Scientist: What is the target, and where does the binder sit?

Colleague: It is a YbaB/EbfC family nucleoid-associated protein from Pseudonocardiaceae. An antibody Fv covers helical surfaces and a neighbouring loop. The structures and binding outcomes are all computed, with nothing measured.

Scientist: The target sequence is: MSSVDRTRVEALRQEYERQRDGLDELRRRMGELSVTAVSARREVSVTVGPQGTVTDLRFPTSAYRRLAPTELSTLLLRTIGEAREQVLDEAVEIMTPLLPPEFSLDPRELLSGRVSVGRFEPSEPLPPPVGTLDRAGGAGDA

The starting Fv, numbered sequentially along each chain, is: VH: EVQLQQSGPELVKPGASVKISCKASGYSSEYYTINWVKQSHGKNLEWIGLIFYFQGIARYNQKFKGKATLTVDKSSRTAYMELLSLTSEDSAVYYCARIGIFFPDTEVWGAGTTVTVSS VL: DIQMTQTTSSLSASLGDRVTISCRASQDIGIYLHWYQQKPDGTVNLLIFYAVLLASGVPSRFSGSGSGTDYSLTISNLEQEDIATYFCQQRHSKAWTFGGGTKLEIK

Here is the predicted structure of the unmutated complex.
Amino acid sequence: MSSVDRTRVEALRQEYERQRDGLDELRRRMGELSVTAVSARREVSVTVGPQGTVTDLRFPTSAYRRLAPTELSTLLLRTIGEAREQVLDEAVEIMTPLLPPEFSLDPRELLSGRVSVGRFEPSEPLPPPVGTLDRAGGAGDA
Amino acid sequence: EVQLQQSGPELVKPGASVKISCKASGYSSEYYTINWVKQSHGKNLEWIGLIFYFQGIARYNQKFKGKATLTVDKSSRTAYMELLSLTSEDSAVYYCARIGIFFPDTEVWGAGTTVTVSS
Amino acid sequence: DIQMTQTTSSLSASLGDRVTISCRASQDIGIYLHWYQQKPDGTVNLLIFYAVLLASGVPSRFSGSGSGTDYSLTISNLEQEDIATYFCQQRHSKAWTFGGGTKLEIK
């Protein structure tokens, strides 16, 4: 194999490894997701985190006072649902470029079981790249 | 290191069903598939299908729809393939293989399960 | 379905030889071709993924080449442990398919 051919194969291997190593960044970005949905007349504002967990609920104006309790409850549930759909959309956008096409995988289908009421848990961390020196924490700090 | 342990050989009668297991040991990842492959007496390998381990969603080669059913039991780290309405044409060695969605270069294959269908 | 053809079903070579095993797809499959080794005891190992990339732990005497419809596995400097059957597999279509295999024997 010529030196040019070896360089081409090595470049392809480096590109594959870069994409594979991007999974640590995927896990970080997924863990940082936060979406705020606001109802049309600003009666309610709902923020959800990466598992679809409601992390904040606000009434940005007094418009909620025009609603009967059952109407307000319905609007809250709808607004939570909208925020959860938006956080799933963002998770899909993060994951889609990393998915190999040969599995014919629907990223939304894969992620919807992980983005549920109160639950979206990351999988086990990826192993470090081969040859990377890992410096354990805890040495010498005090 | 991941290893796959497949259940032992099966001798079954035509018309019966058989359920083959594939148990993973070692490190666990949530982004992999368990694939099933048939090999008839040194003939071509045939891909039966895969199951996305964590979600339990299966994809089938159309040839094996209605013949094979793929499931997982996450609590025991075990994938299953059930073969229905067995005929002599189903006599084969059946392999399971763990294929990482993001790590195709680290595939792991089981040792195979021999299924023999005879009267 | 995409048919994968390995026209050579068996092949004999001497230790130290360089051997090329061919695989042809019935349509363009791009990089979605993998090579497998099945040892006589039935053990199956991935050798090459994405047509040209060497799988983890596989000796560098193995290499893959090709694109489109024509693919090759090359084994340089044959060793006794290379006695096996070699299969190609495509993952381009929904139904993944294997070639018929090429059995390699050492003279």
């Amino acid at each position: 194999m010529s030196s040019v051919d070896r360089t081409r194969v090595e470049a392809l291997r480096q590109e594959y490894e870069r994409q594979r190593d991007g999974l640590d960044e995927l896990r970080r970005r997924m863990g940082e997701l936060s979406v705020t949905a606001v109802s049309a007349r600003r009666e309610v504002s709902v923020t959800v985190g990466p598992q679809g967990t409601v992390t904040d609920l606000r009434f940005p104006t007094s418009a909620y006072r025009r609603l009967a309790p059952t109407e307000l409850s319905t609007l809250l549930l709808r607004t939570i649902g909208e925020a959860r759909e938006q956080v799933l959309d963002e998770a899909v956008e993060i994951m889609t470029p990393l998915l190999p096409p040969e599995f014919s995988l629907d990223p939304r289908e894969l992620l919807s079981g992980r983005v549920s009421v109160g639950r979206f848990e990351p999988s086990e961390p990826l192993p470090p790249p081969v040859g990377t020196l890992d410096r354990a924490g805890g040495a010498g700090d005090a | 290191e991941v290893q796959l342990q497949q259940s032992g050989p099966e001798l079954v009668k035509p018309g019966a069903s058989v359920k083959i297991s594939c148990k993973a040991s070692g490190y666990s990842s949530e982004y992999y598939t368990i694939n099933w492959v048939k090999q008839s007496h040194g003939k071509n390998l045939e891909w039966i299908g895969l199951i996305f381990y964590f979600q339990g969603i299966a994809r089938y080669n159309q040839k094996f729809k209605g013949k094979a059913t793929l499931t997982v039991d996450k609590s025991s780290r075990t994938a299953y393939m059930e073969l229905l309405s067995l005929t002599s044409e189903d006599s084969a060695v059946y392999y399971c293989a763990r294929i990482g969605i993001f790590f195709p270069d680290t595939e792991v294959w089981g040792a195979g399960t021999t299924v023999t269908v005879s009267s | 379905d995409i048919q994968m053809t390995q026209t050579t079903s068996s092949l004999s070579a001497s230790l130290g030889d360089r051997v090329t095993i061919s695989c042809r797809a019935s349509q363009d499959i791009g990089i979605y071709l993998h090579w497998y080794q099945q040892k006589p005891d039935g053990t199956v190992n991935l050798l090459i993924f994405y047509a040209v990339l060497l799988a983890s732990g596989v000796p560098s005497r193995f290499s893959g080449s090709g694109s489109g419809t024509d693919y090759s596995l090359t084994i340089s400097n044959l060793e006794q442990e290379d006695i096996a059957t070699y299969f190609c597999q495509q993952r381009h279509s929904k139904a993944w398919t294997f070639g018929g295999g090429t059995k390699l024997e050492i003279k």

Would heavy serine 29 to asparagine with heavy tyrosine 31 to phenylalanine be preferred over this start?

Colleague: Yes, it is predicted to bind better and becomes the running best. The pose shifts, and heavy Phe31 keeps the tyrosine's contact with target Met95 while adding Leu110 and Phe120. Heavy position 29 only grazes the target either way. Shedding the hydroxyl probably suits these nonpolar neighbours, though the mutations come together.

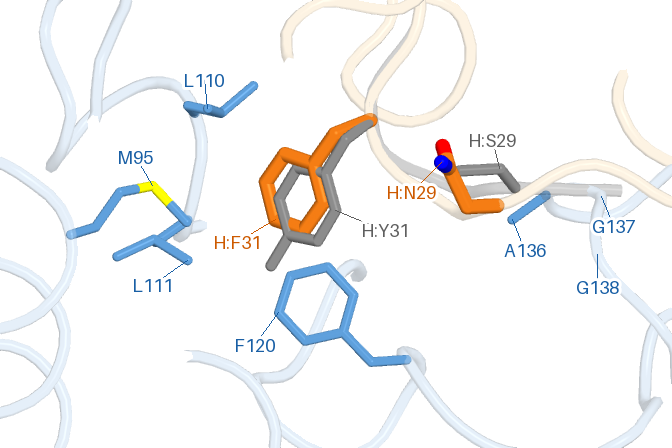
Heavy tyrosine 31 to phenylalanine and serine 29 to asparagine near target Met95, Leu110 and Phe120, with the old binder overlaid on the new pose, old side chains gray, new orange and target residues blue. Throughout, dashed lines are the polar contacts of just the one model drawn; the text goes by what most predictions agree on, which may be fewer bonds.

Scientist: Compare light arginine 91 to tyrosine with the running best. Which binds more tightly?

Colleague: The running best, by a large predicted margin. Light Arg91 lies against target Glu102, whereas the variant has no reliable pose. Losing a positive charge beside that acid may be responsible.

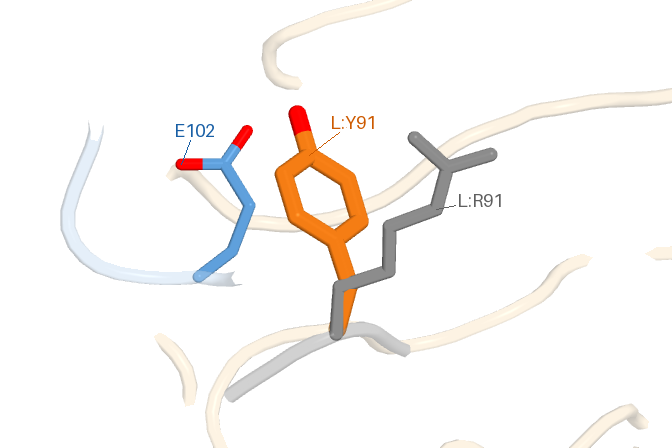
Light arginine 91 to tyrosine beside target Glu102, overlaid on the earlier pose.

Scientist: Is binding gained or reduced with heavy aspartate 105 to glutamate and light isoleucine 31 to leucine?

Colleague: Neither; predicted binding is about unchanged, so the running best stays. Despite a shifted pose, the longer acid keeps the hydrogen bond to target Tyr16 and the salt bridge to Arg20. Light Leu31 reaches target Arg8 and Val9 as well as Leu12, without net benefit.

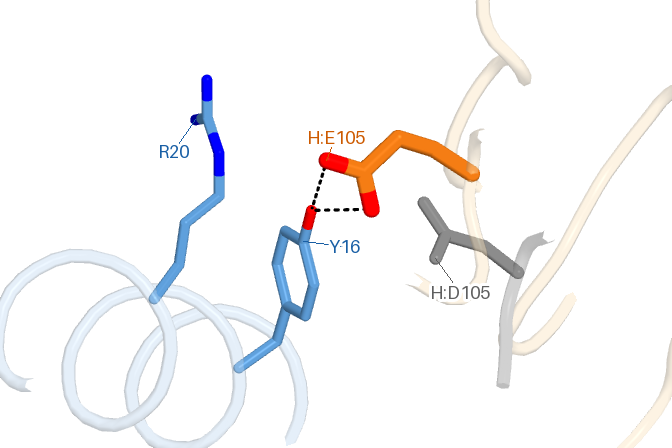
Heavy aspartate 105 to glutamate with target Tyr16 and Arg20.

Scientist: Is binding enhanced by heavy tyrosine 27 to leucine with heavy aspartate 105 to glycine?

Colleague: No, it is diminished in the prediction. Heavy Leu27 gives up a hydrogen bond to target Pro122's backbone and contact with Pro125. Glycine, lacking a side chain, loses the bonds to target Tyr16 and Arg20. Either loss could matter, and the pose also moves.

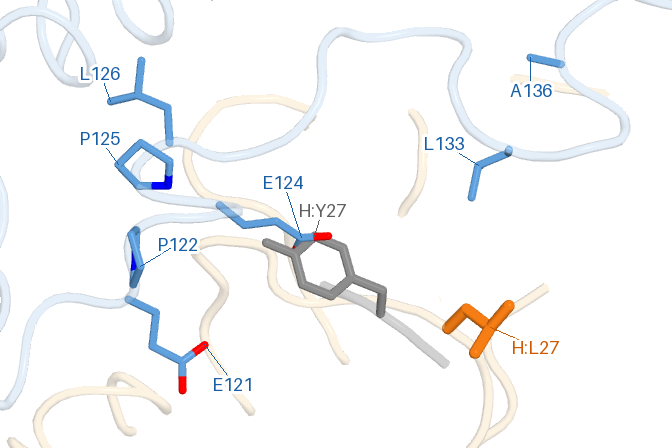
Heavy tyrosine 27 to leucine near target Pro122 and Pro125.

Scientist: Do heavy glutamine 55 to phenylalanine and heavy phenylalanine 103 to valine tighten or loosen the complex?

Colleague: They tighten the modelled complex, and both carry forward. Heavy Phe55 trades a hydrogen bond to target Leu110's backbone for a hydrophobic bed of Leu88, Ala91, Val92 and Met95. Heavy Val103 keeps target Arg20 but loses Leu23. As the pose shifts, heavy Phe31 and Phe54 reach target Met30. Burying more nonpolar surface plausibly helps, though neither mutation is tested alone.

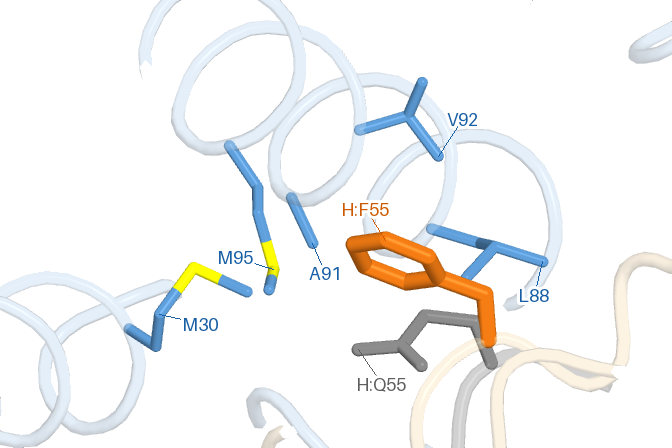
Heavy glutamine 55 to phenylalanine near target Leu88, Ala91, Val92 and Met95, with the old binder overlaid on the new pose.

Scientist: Does heavy arginine 59 to tyrosine with light phenylalanine 49 to proline give better affinity?

Colleague: No, poorer predicted affinity. Heavy Arg59 hydrogen-bonds to the backbone of target Glu102 and Ser104, while tyrosine just rests on Leu105. Light Pro49 abandons the ring's contact with target Tyr16, which also loses its hydrogen bond to heavy Asp105. Both the loop and the helix seem less well held.

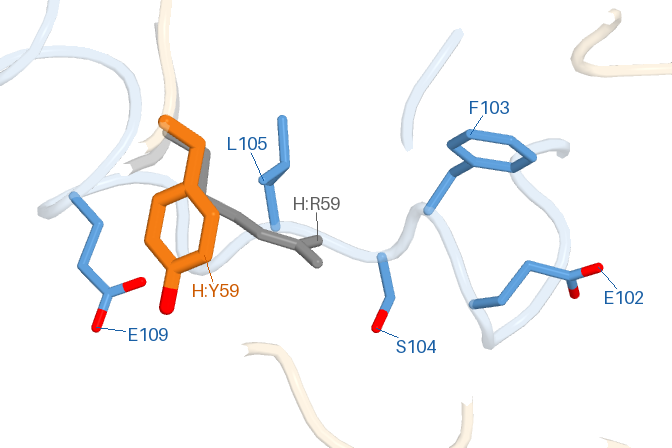
Heavy arginine 59 to tyrosine near target Glu102, Ser104, Leu105 and Glu109.

Scientist: Would heavy phenylalanine 102 to tyrosine with heavy aspartate 105 to glutamate be preferred?

Colleague: No, the running best is expected to bind better. Heavy Tyr102 keeps target Leu23, Leu26 and Pro100 and gains hydrogen bonds, including one to Leu98's backbone, but loses Met95. The glutamate preserves the bonds to target Tyr16 and Arg20 and was tolerated earlier, so I suspect the hydroxyl is costly in this oily pocket.

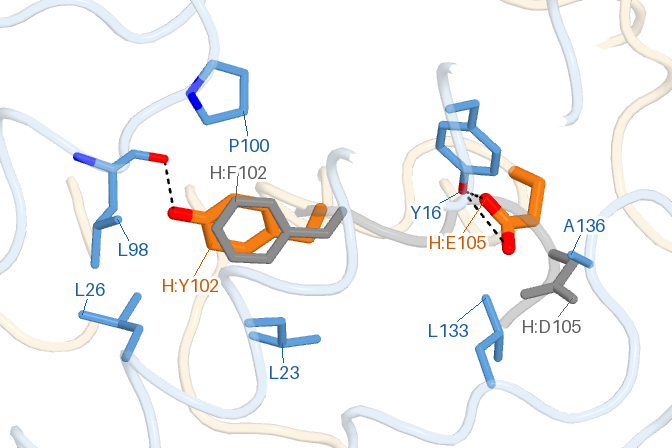
Heavy phenylalanine 102 to tyrosine and aspartate 105 to glutamate near target Tyr16, Leu23, Leu26, Leu98 and Pro100.

Scientist: Which binds more tightly, the running best or heavy tyrosine 27 to tryptophan with heavy isoleucine 57 to asparagine?

Colleague: Neither; they look equivalent in the model, so nothing carries forward. Heavy Tyr27 now only brushes target Arg27, and tryptophan finds no lasting partner. Heavy Asn57 loses the isoleucine's contact with target Leu110, perhaps offset by a salt bridge gained between heavy Arg59 and target Glu109.

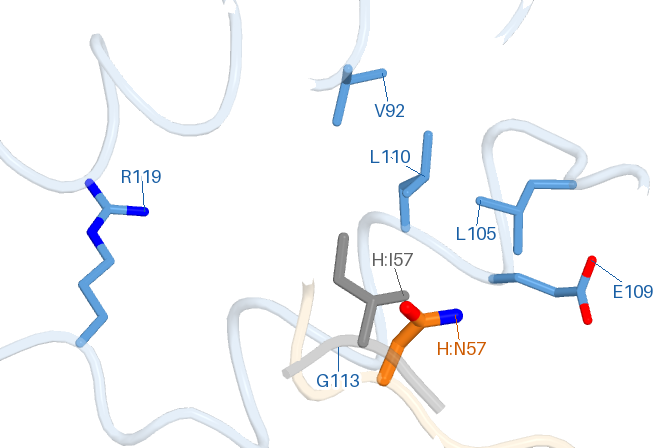
Heavy isoleucine 57 to asparagine near target Leu105, Glu109, Leu110 and Gly113.

Scientist: Is binding gained or reduced with heavy phenylalanine 52 to leucine and heavy glycine 100 to tryptophan?

Colleague: Reduced, the prediction says. Heavy Phe52 touches target Leu99, Phe103 and Leu105, and leucine keeps only Leu105. Heavy Trp100 adds bulk yet skims target Phe103 just as glycine does. Light Phe49 also loses target Tyr16, so the cause is hard to assign.

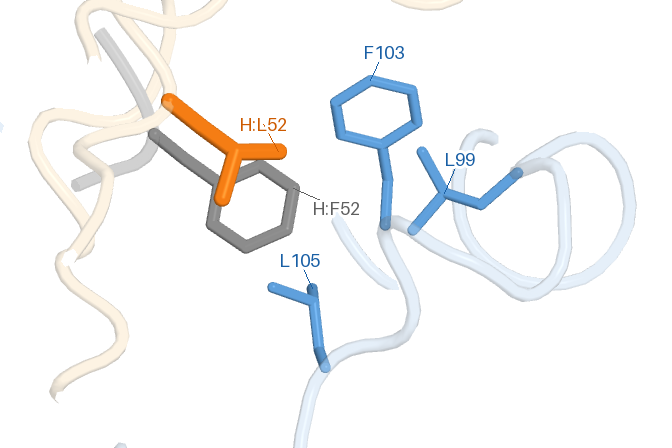
Heavy phenylalanine 52 to leucine near target Leu99, Phe103 and Leu105.

Scientist: Do heavy leucine 50 to glutamine and light leucine 53 to serine enhance binding?

Colleague: No, they diminish predicted binding. Heavy Gln50 loosens the leucine's hold on target Phe103. Light Leu53 spans target Leu12, Arg13 and Tyr16, but serine scarcely reaches Leu12. Polar side chains probably cover these surfaces poorly.

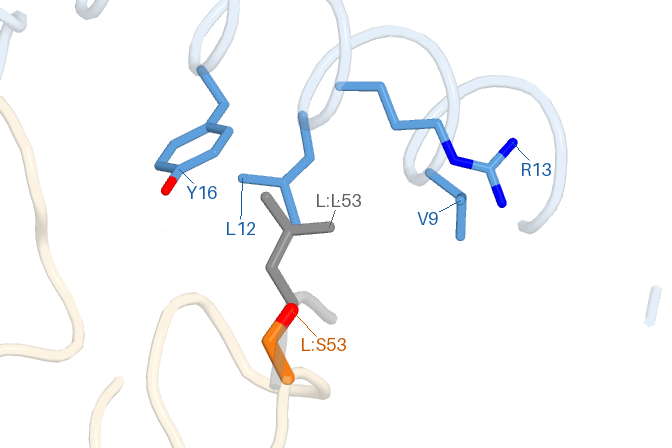
Light leucine 53 to serine near target Leu12, Arg13 and Tyr16.

Scientist: Do heavy asparagine 29 to serine and heavy phenylalanine 52 to isoleucine tighten or loosen the complex?

Colleague: Neither; modelled binding is about the same, and the running best stands. Heavy position 29 remains marginal. Heavy Ile52 keeps only target Leu105, as leucine did, so the ring appears dispensable. The earlier setback may reflect the accompanying tryptophan or leucine's different shape.

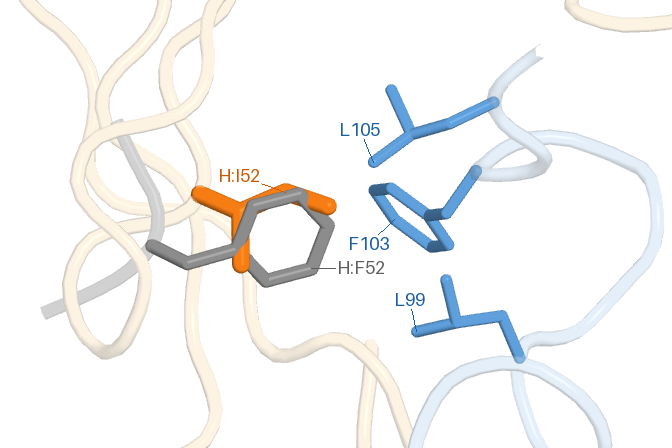
Heavy phenylalanine 52 to isoleucine near target Leu99, Phe103 and Leu105.

Scientist: Does heavy glutamate 30 to tyrosine give better affinity?

Colleague: Yes, better predicted affinity, making it the running best. The glutamate hardly meets target Gln51, whereas tyrosine lies against Arg27 and Met30. This mutation stands alone and earns the credit, probably because a broad ring suits those long side chains. Heavy Phe102's backbone also gains a hydrogen bond to target Gln19.

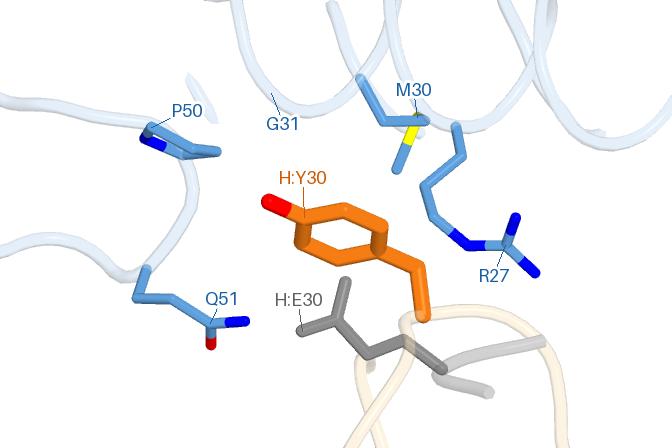
Heavy glutamate 30 to tyrosine near target Arg27, Met30 and Gln51.

Scientist: Would heavy isoleucine 99 to valine be preferred in this step?

Colleague: No; neither is predicted to bind better, so isoleucine stays. Valine sits more snugly against target Phe103, but light Tyr50 loses some contact with target Glu102. Either branched side chain seems adequate.

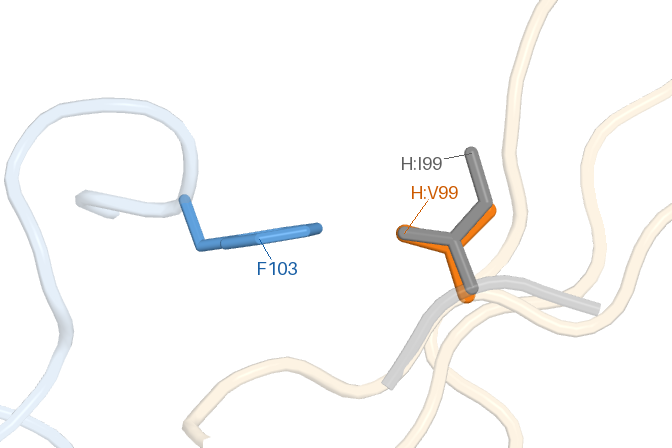
Heavy isoleucine 99 to valine beside target Phe103.

Scientist: Compare heavy leucine 50 to isoleucine plus heavy aspartate 105 to serine with the running best. Which binds more tightly?

Colleague: The running best, by a wide computed margin. Heavy Ile50 meets target Phe103 more fully, and heavy Ser105 still hydrogen-bonds to target Tyr16, though it no longer rests against it. The pose shifts, separating heavy Phe102 from target Gln19 and light Lys94 from target Glu109. Losing the acid may unsettle the interface, but the local contacts don't explain so large a drop.

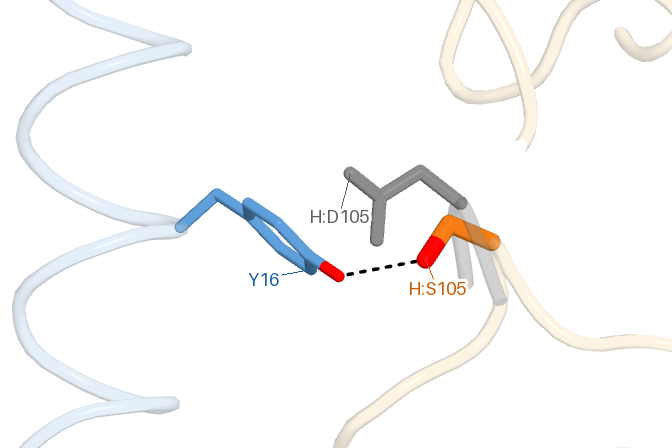
Heavy aspartate 105 to serine beside target Tyr16.

Scientist: Which design is best overall?

Colleague: The one carrying heavy Asn29, Tyr30, Phe31, Phe55 and Val103. It is predicted to bind far better than the start, with a moderately confident interface. Its sequence is: VH: EVQLQQSGPELVKPGASVKISCKASGYSNYFYTINWVKQSHGKNLEWIGLIFYFFGIARYNQKFKGKATLTVDKSSRTAYMELLSLTSEDSAVYYCARIGIFVPDTEVWGAGTTVTVSS VL: DIQMTQTTSSLSASLGDRVTISCRASQDIGIYLHWYQQKPDGTVNLLIFYAVLLASGVPSRFSGSGSGTDYSLTISNLEQEDIATYFCQQRHSKAWTFGGGTKLEIK

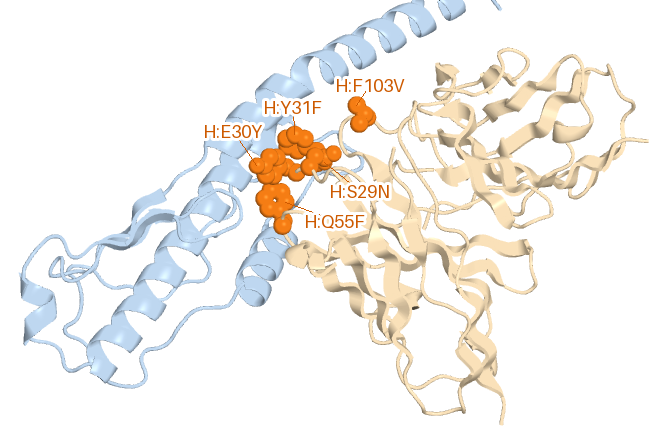
The final complex, with the target pale blue, the binder pale orange and side chains differing from the start as orange spheres.

Scientist: What does this target want from a binder?

Colleague: The predictions favor aromatic rings at heavy 30, 31, 55 and 102, covering the target's helical surface around Leu23, Leu26, Arg27, Met30, Val92 and Met95. Around target Tyr16 they favor an acid at heavy 105 and hydrophobic side chains at light 49 and 53. The target's acidic loop, around Glu102 and Asp106, and nearby Glu109 suit light Arg91, heavy Arg59 and light Lys94, while its Phe103 and Leu105 suit nonpolar neighbours at heavy 50 and 52.

They argue against tyrosine at light 91 and, less certainly because those mutations came in pairs, against a hydroxyl on the ring at heavy 102, bulk at heavy 100, small neutral residues at heavy 105 and polar replacements for the interface leucines.